Substitutions in a nanobody designed against an Enterococcaceae thioredoxin-like protein

The target was a thioredoxin-like fold domain-containing protein from Enterococcaceae, possibly a single domain of it. The site comprised two helical segments and a neighbouring strand and loops. The binder was a 115-residue nanobody, numbered sequentially along its chain. All structures were computed rather than measured, so every effect on binding is a prediction.

Target sequence: MDISVIKPEFVNDLNGIKIGSNQAPKKIIEFMNLRCPFCKQWFEDSQELLTKAVIEGKVQRIIKLLDKDKESLQRGNIMHEYISDDSEKALQQIQQVYASQENWKELSLEQVANYAEKTLQLEQQPNQNLQQEIRNEADQANIKFVPTILVDDFIFNESVTQDELKEYLSL

Starting nanobody: QVQLVESGGALVQPGGSLRLSCAASGFTISNSILRWYRQAPGKEREWVAGMMSGLDTTSYEDSVKGRFTISRDDARNTVYLQMNSLKPEDTAVYYCNVQKDYQYWGQGTQVTVSS

A model of the two together, with the target as the first chain:
Amino acid sequence: MDISVIKPEFVNDLNGIKIGSNQAPKKIIEFMNLRCPFCKQWFEDSQELLTKAVIEGKVQRIIKLLDKDKESLQRGNIMHEYISDDSEKALQQIQQVYASQENWKELSLEQVANYAEKTLQLEQQPNQNLQQEIRNEADQANIKFVPTILVDDFIFNESVTQDELKEYLSL
Amino acid sequence: QVQLVESGGALVQPGGSLRLSCAASGFTISNSILRWYRQAPGKEREWVAGMMSGLDTTSYEDSVKGRFTISRDDARNTVYLQMNSLKPEDTAVYYCNVQKDYQYWGQGTQVTVSS
Repeated sequence: MDISVIKPEFVNDLNGIKIGSNQAPKKIIEFMNLRCPFCKQWFEDSQELLTKAVIEGKVQRIIKLLDKDKESLQRGNIMHEYISDDSEKALQQIQQVYASQENWKELSLEQVANYAEKTLQLEQQPNQNLQQEIRNEADQANIKFVPTILVDDFIFNESVTQDELKEYLSL
Repeated sequence: QVQLVESGGALVQPGGSLRLSCAASGFTISNSILRWYRQAPGKEREWVAGMMSGLDTTSYEDSVKGRFTISRDDARNTVYLQMNSLKPEDTAVYYCNVQKDYQYWGQGTQVTVSS
């Protein structure tokens, strides 16, 4: 990932699913798509460290579900409409969606919606204004790939090591 | 009116056990971050235990692991801290903290571990 083209001054800490205290000393901003296999890898690999840090009040997560035009990732755009605006419920639902990704990742868009509703028992809760704001934010920041993660001046992807992640978060 | 009220603090001998309770009113504790802090005389308030209630995920400060257990009862809208094998260094005022959109604090309950 060429991070030299990313403009972090256009990334805000207001839009997205916020987990943890807004007064936490560190914020981690996570641009993700629910169909992306590397986003699944990032989410699952970081979950233990981040959950403990959130519980301790040291980190706030800000998850930005980014709709993408790429045909395969449009399935993730459908799943984004099924994530609650209640932060802890949203985190539980994202975990559920990623855990089942192999079952729905090749379905048609209509079948993905049916899978979300009937198999995962999720309710459609679109927030088109927020979805558009996140797309505009990513475009202005020149964020073209998911996952893209930001902590202070550090910009990285799923390849970050646990030691690097701890260092960036001051854990 | 949102309120957290801790109870269960007492004087106990080393090796004893206590269960602290934190009753919430004015909001539900489901899908929130639940925490216990403590403050010993002359020291800063420190985090002790926490739980993300939506994920049933718990975490503990190292010195209390295996001795303390955080839990909740959604029907009673109450957070608990079970404290076993108590030591004199556990003496502190214990505070409940619940976070949803905002953080809410109780006023604390005194735990004293002394012979």

Initially, CDR2 of the binder lay across target T51, V54, I55, L91 and Q92. Backbone groups in CDR1 and CDR2 hydrogen-bonded to target E88, framework W47 rested against target I55 and E56, and CDR3 reached target G20 and S21. Each mutant was made from, and compared with, the best design at that point, termed the parent sequence. Residues belong to the binder unless marked as the target's.

(1) Compared with the parent sequence, the binder carrying T57V, Q99V and Q103E showed a predicted gain in affinity. In CDR2, V57 kept the threonine's contact with target T51 and added target I55, plausibly because a methyl suits that nonpolar surface better than a hydroxyl. In CDR3, V99 gave up a hydrogen bond to the backbone of target G20 but still lay against target G20 and S21, while E103 preserved the hydrogen bond to target S21. All three substitutions were carried forward, their individual contributions unresolved.

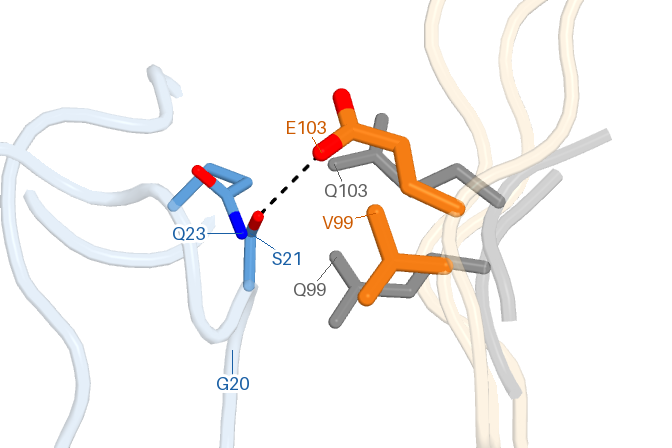
Q99V and Q103E near target G20, S21 and Q23, with old side chains in gray, new ones in orange and target residues in blue. Dashes in these pictures mark polar contacts in a single prediction; some don't hold up in repeat predictions, and the text doesn't count them.

(2) N31K with M52R tended to worsen predicted binding greatly. N31 in CDR1 had only grazed target D86 and E88, whereas M52 in CDR2 had nestled among target I19, T51, V54, I55 and E88. The mutant could not be placed reliably on the target. Burying a charged arginine in that largely nonpolar patch was a likely cause, although N31K may have contributed.

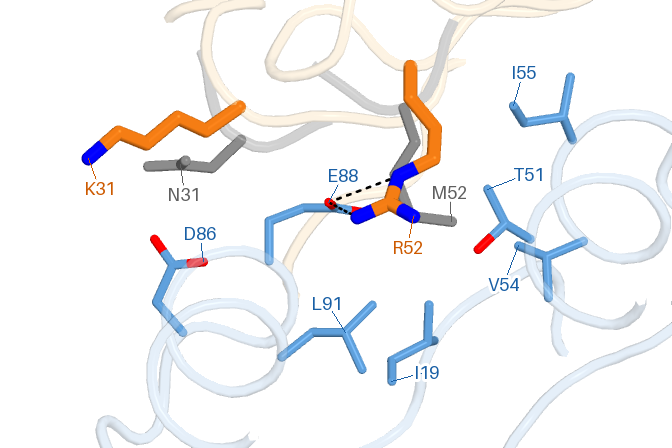
M52R and N31K with target I19, T51, V54, I55, D86 and E88.

(3) R35W and E103L were assessed together, and the predicted verdict was a large loss. R35 in CDR1 had hydrogen-bonded to the backbone of target V54 and I55. Tryptophan retained only the bond to target I55, while leaning against that residue and target G57. L103, unable to hydrogen-bond through its side chain, left target S21 for target Q23. A new bond between S59 and target E56 apparently did not compensate.

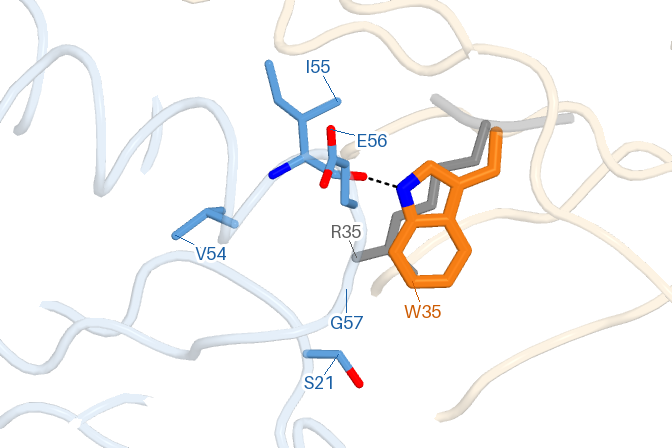
R35W beside target V54, I55, E56 and G57.

(4) Binding was evaluated for R35S, L55E and D101N, which together were predicted to hurt it. S35 was too short to reproduce the arginine's hydrogen bonds. In CDR2, L55 had rested against target L91 and Q92, but glutamate instead bonded to target Q47 and touched target T51. S59 exchanged its contact with target I55 for a bond to target E56, and CDR3 position 101 stayed peripheral. The new polar contacts seemed a poor trade for those surrendered.

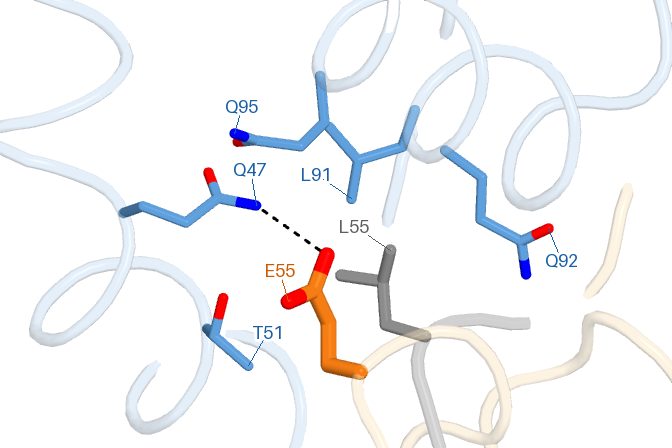
L55E with target Q47, T51, L91 and Q92.

(5) Relative to the parent sequence, the G54A and D101G mutant gained predicted affinity. A54 in CDR2 pressed against target E88, where glycine had made a backbone hydrogen bond. I33 also lost its bond to target E88, and M52 shifted from that residue to target L91. G101, like the aspartate, merely brushed target N22. Closer nonpolar packing or removal of a charge near an acidic surface may have helped, and both substitutions were kept.

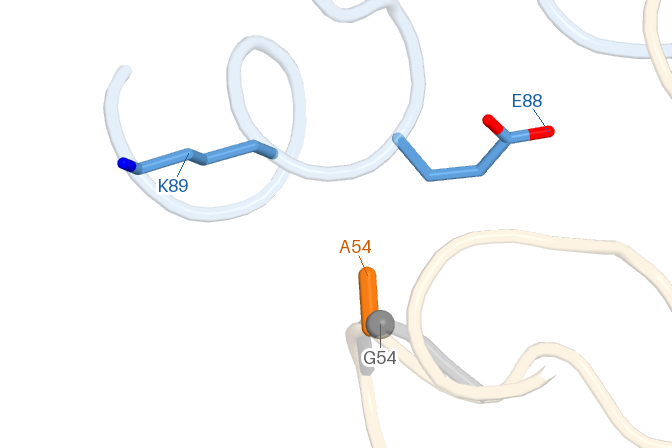
G54A next to target E88 and K89.

(6) The combination of L55G, S59Y and G101L was expected to weaken binding severely. Glycine removed the leucine's contacts with target L91 and Q92, L101 found no stable partner, and a salt bridge in the parent between K100 and target D86 disappeared. Y59 in CDR2 covered target T51, K52 and I55 more fully than serine had, but this was evidently insufficient.

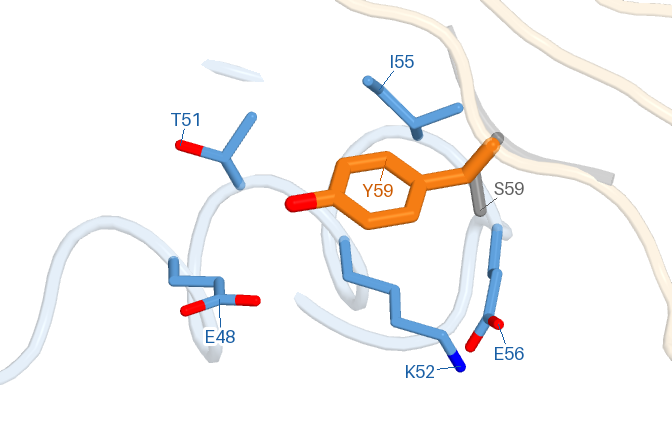
S59Y near target T51, K52, I55 and E56.

(7) For S32Y with E103D, the computed verdict was neutral. S32 in CDR1 had scarcely reached target E88, and tyrosine made no lasting contact. The shorter D103 packed less against target S21 but kept the hydrogen bond, suggesting that either acid could serve. Additional contacts, including a salt bridge from K100 to target E88, brought no net benefit, and the parent was retained.

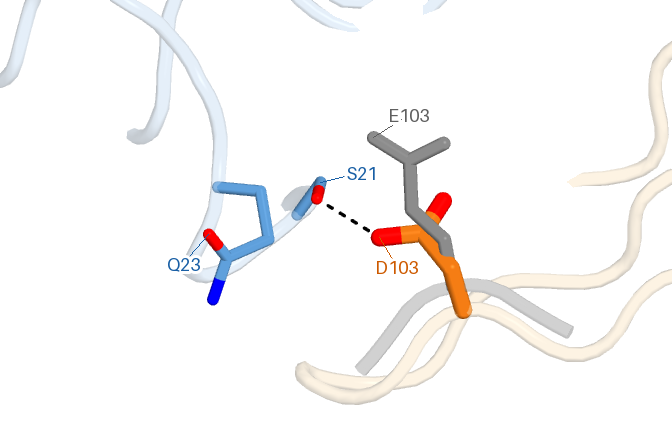
E103D beside target S21 and Q23.

(8) Evaluation of R35W with G50F indicated substantial harm to predicted binding. No dependable binding geometry emerged. In the parent, R35 had bonded to the backbone of target V54 and I55, and G50 in CDR2 had sat just within reach of target I55. Two large aromatic side chains may have overcrowded this region.

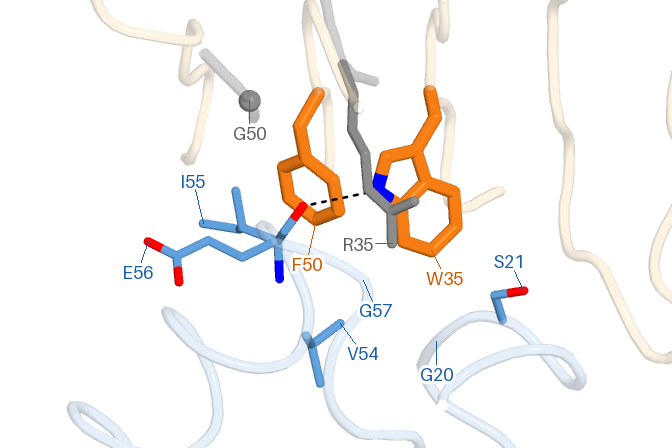
R35W and G50F with target V54, I55, E56 and G57.

(9) Against the parent sequence, the binder carrying S59R and V99R showed a large loss of modelled affinity. Unlike serine, R59 lay firmly against target K52 and I55, but it brought a positive charge close to that lysine, probably causing repulsion. R99 kept the valine's contact with target G20 and added a hydrogen bond to its backbone, while the bridge from K100 to target D86 was lost.

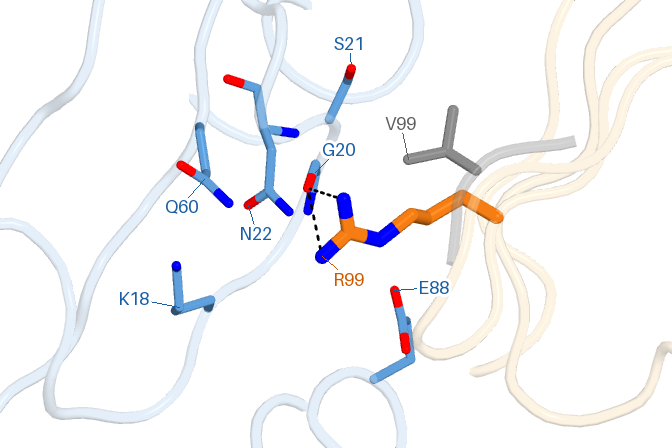
V99R near target K18, G20, S21 and N22.

(10) R35M with L55S tended to reduce predicted binding. Methionine touched target I55 but could not donate the arginine's hydrogen bonds, and S55 did not reach target L91 or Q92. M52 also withdrew from target V54 and L91, and V57 from target I55. CDR1 gained contacts with target I19, V54 and E88, which seemingly failed to offset the loosening of CDR2.

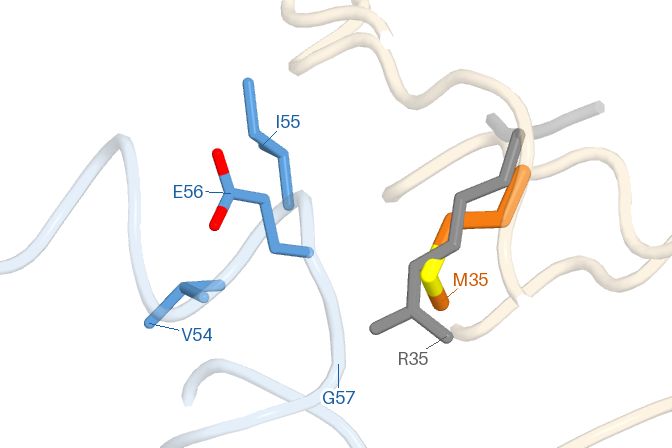
R35M alongside target V54, I55, E56 and G57.

(11) M52I, A54W and G101Q received a predicted verdict of heavy loss. The modelled complex was too uncertain for contacts to be assigned. Branched isoleucine might not follow the flexible methionine's path among target T51, V54, I55 and L91, and tryptophan might not fit where alanine met target E88. G101 had been marginal, making its replacement a less obvious cause.

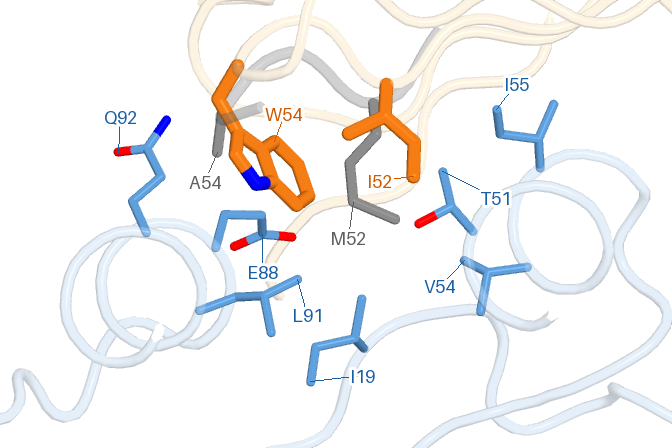
M52I and A54W with target T51, V54, I55, E88 and L91.

(12) When R35K, L55E and Y102R were evaluated, predicted binding suffered badly. K35 preserved the charge but not the backbone hydrogen bonds, suggesting that arginine's reach and guanidinium geometry mattered. E55 lost the leucine's contacts, and CDR3 position 102 had no stable partner before or after. M52, A54 and K100 also disengaged from target L91, E88 and D86, respectively.

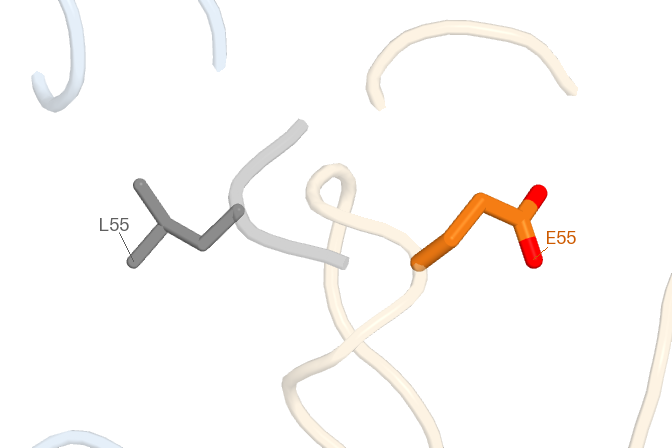
L55E, with the old binder laid onto the new pose and no target residue near enough to draw.

(13) In comparison with the parent sequence, the S32W and G101S mutant showed essentially unchanged predicted affinity. W32 made no persistent contact where serine had skimmed target E88, consistent with a position outside the core interface. S101 turned a glancing contact with target N22 into a hydrogen bond between backbones, without evident benefit. Neither substitution was kept.

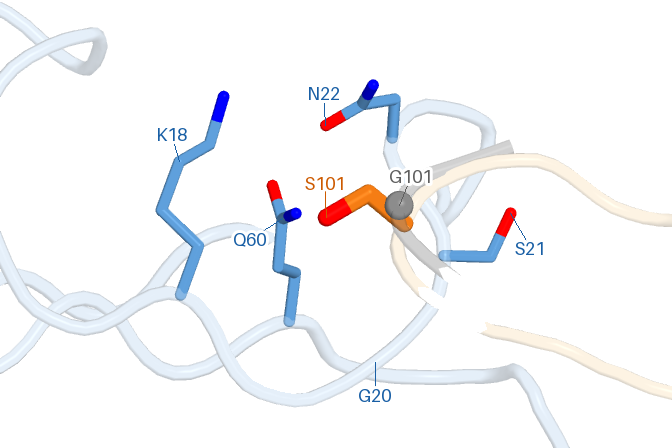
G101S near target G20, S21 and N22.

(14) G50M with L55F tended to impair computed binding sharply. The binder's position on the target became uncertain. Methionine added bulk where glycine had approached target I55, and phenylalanine, although hydrophobic, may have been too broad and rigid to replace leucine against target L91 and Q92. Either could have been responsible.

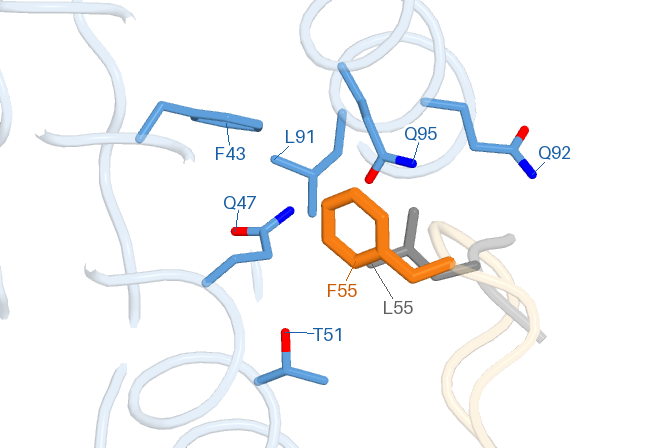
L55F among target Q47, T51, L91, Q92 and Q95.

(15) L34P and S53T were assessed as a pair, and the predicted verdict was a gain. Neither position, in CDR1 and CDR2 respectively, held a stable contact with the target before or after. Nearby, N31 gained contact with target K89 and I33 with target I55, while K100 lost its bridge to target D86. Proline and branched threonine may have adjusted the loop conformations, but the contacts did not establish a cause. Both were carried forward.

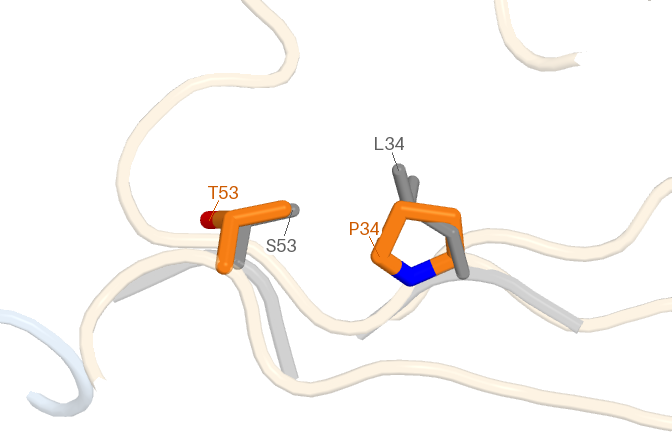
L34P and S53T, with no target residue close enough to be shown.

(16) Binding was evaluated for G50I with M52I, which were predicted to damage it considerably. No trustworthy complex was obtained. As in mutants 8 and 14, a bulky residue replaced the glycine beside target I55, and as in mutant 11, isoleucine replaced the methionine spanning target T51, V54, I55 and L91. Poor steric fit at either position was plausible.

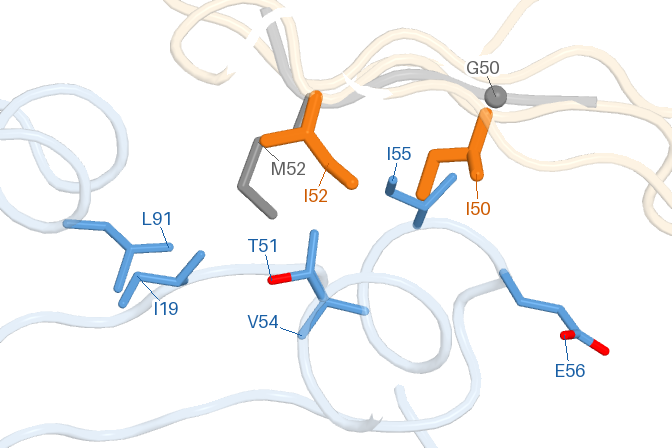
M52I and G50I, with the mutant laid onto the earlier design's pose, near target T51, V54, I55 and L91.

(17) Compared with the parent sequence, the binder carrying V99I and G101Y showed no appreciable change in predicted affinity. I99 met target G20 and S21 just as valine had, so its extra carbon appeared to add little. Y101 exchanged a faint contact with target N22 for an equally faint one with target D86. The parent was retained.

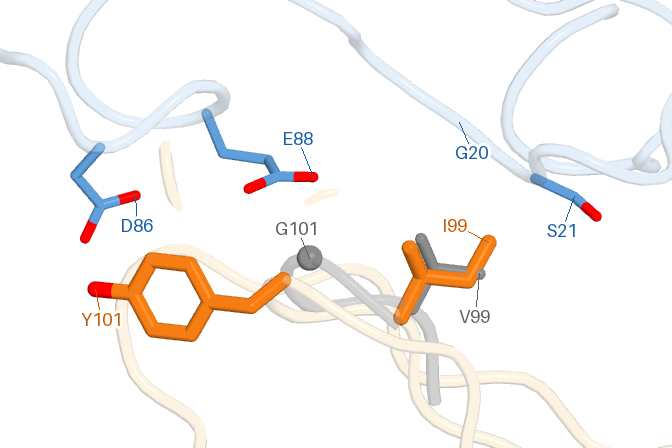
V99I and G101Y with target G20, S21, D86 and E88.

The best design overall was mutant 15, which carried L34P, S53T, G54A, T57V, Q99V, D101G and Q103E. It had a confidently modelled interface and was predicted to bind far better than the starting nanobody.

Final sequence: QVQLVESGGALVQPGGSLRLSCAASGFTISNSIPRWYRQAPGKEREWVAGMMTALDVTSYEDSVKGRFTISRDDARNTVYLQMNSLKPEDTAVYYCNVVKGYEYWGQGTQVTVSS

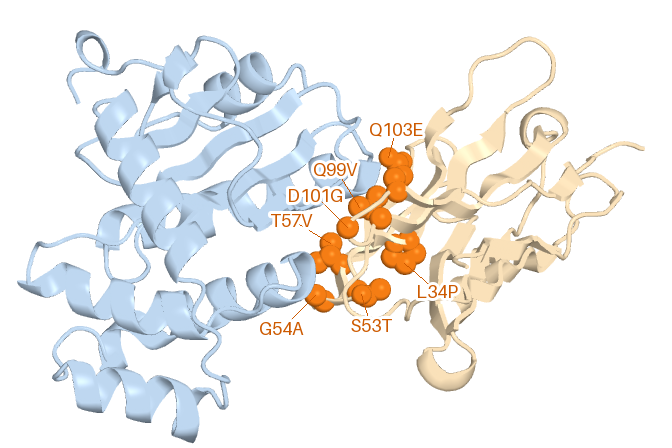
The final complex, with the target in pale blue, the binder in pale orange and side chains that differ from the start as orange spheres.

The predictions favored a close-fitting, largely nonpolar surface centred on target I55, which I33, W47, M52, V57 and S59 all contacted, with W47 also bonding to its backbone. Flexible methionine at 52 and leucine at 55 covered target L91 and its surroundings, and small alanine at 54 suited target E88. In CDR3, the models accepted valine or isoleucine at 99 against target G20 and S21, and an acidic hydrogen-bond acceptor at 103 for target S21. Positions 32 and 101 tolerated varied side chains. Arginine was favored at 35: every mutant replacing it fared worse, although its hydrogen bonds were not among the final contacts.

The predictions disfavored bulk at 50, replacement of R35, M52 or L55, and a positive charge at 59 beside target K52. Because substitutions were always tested in combination, these preferences remained inferences. Overall, preserving the fit of CDR2 was favored over adding hydrogen bonds at its expense.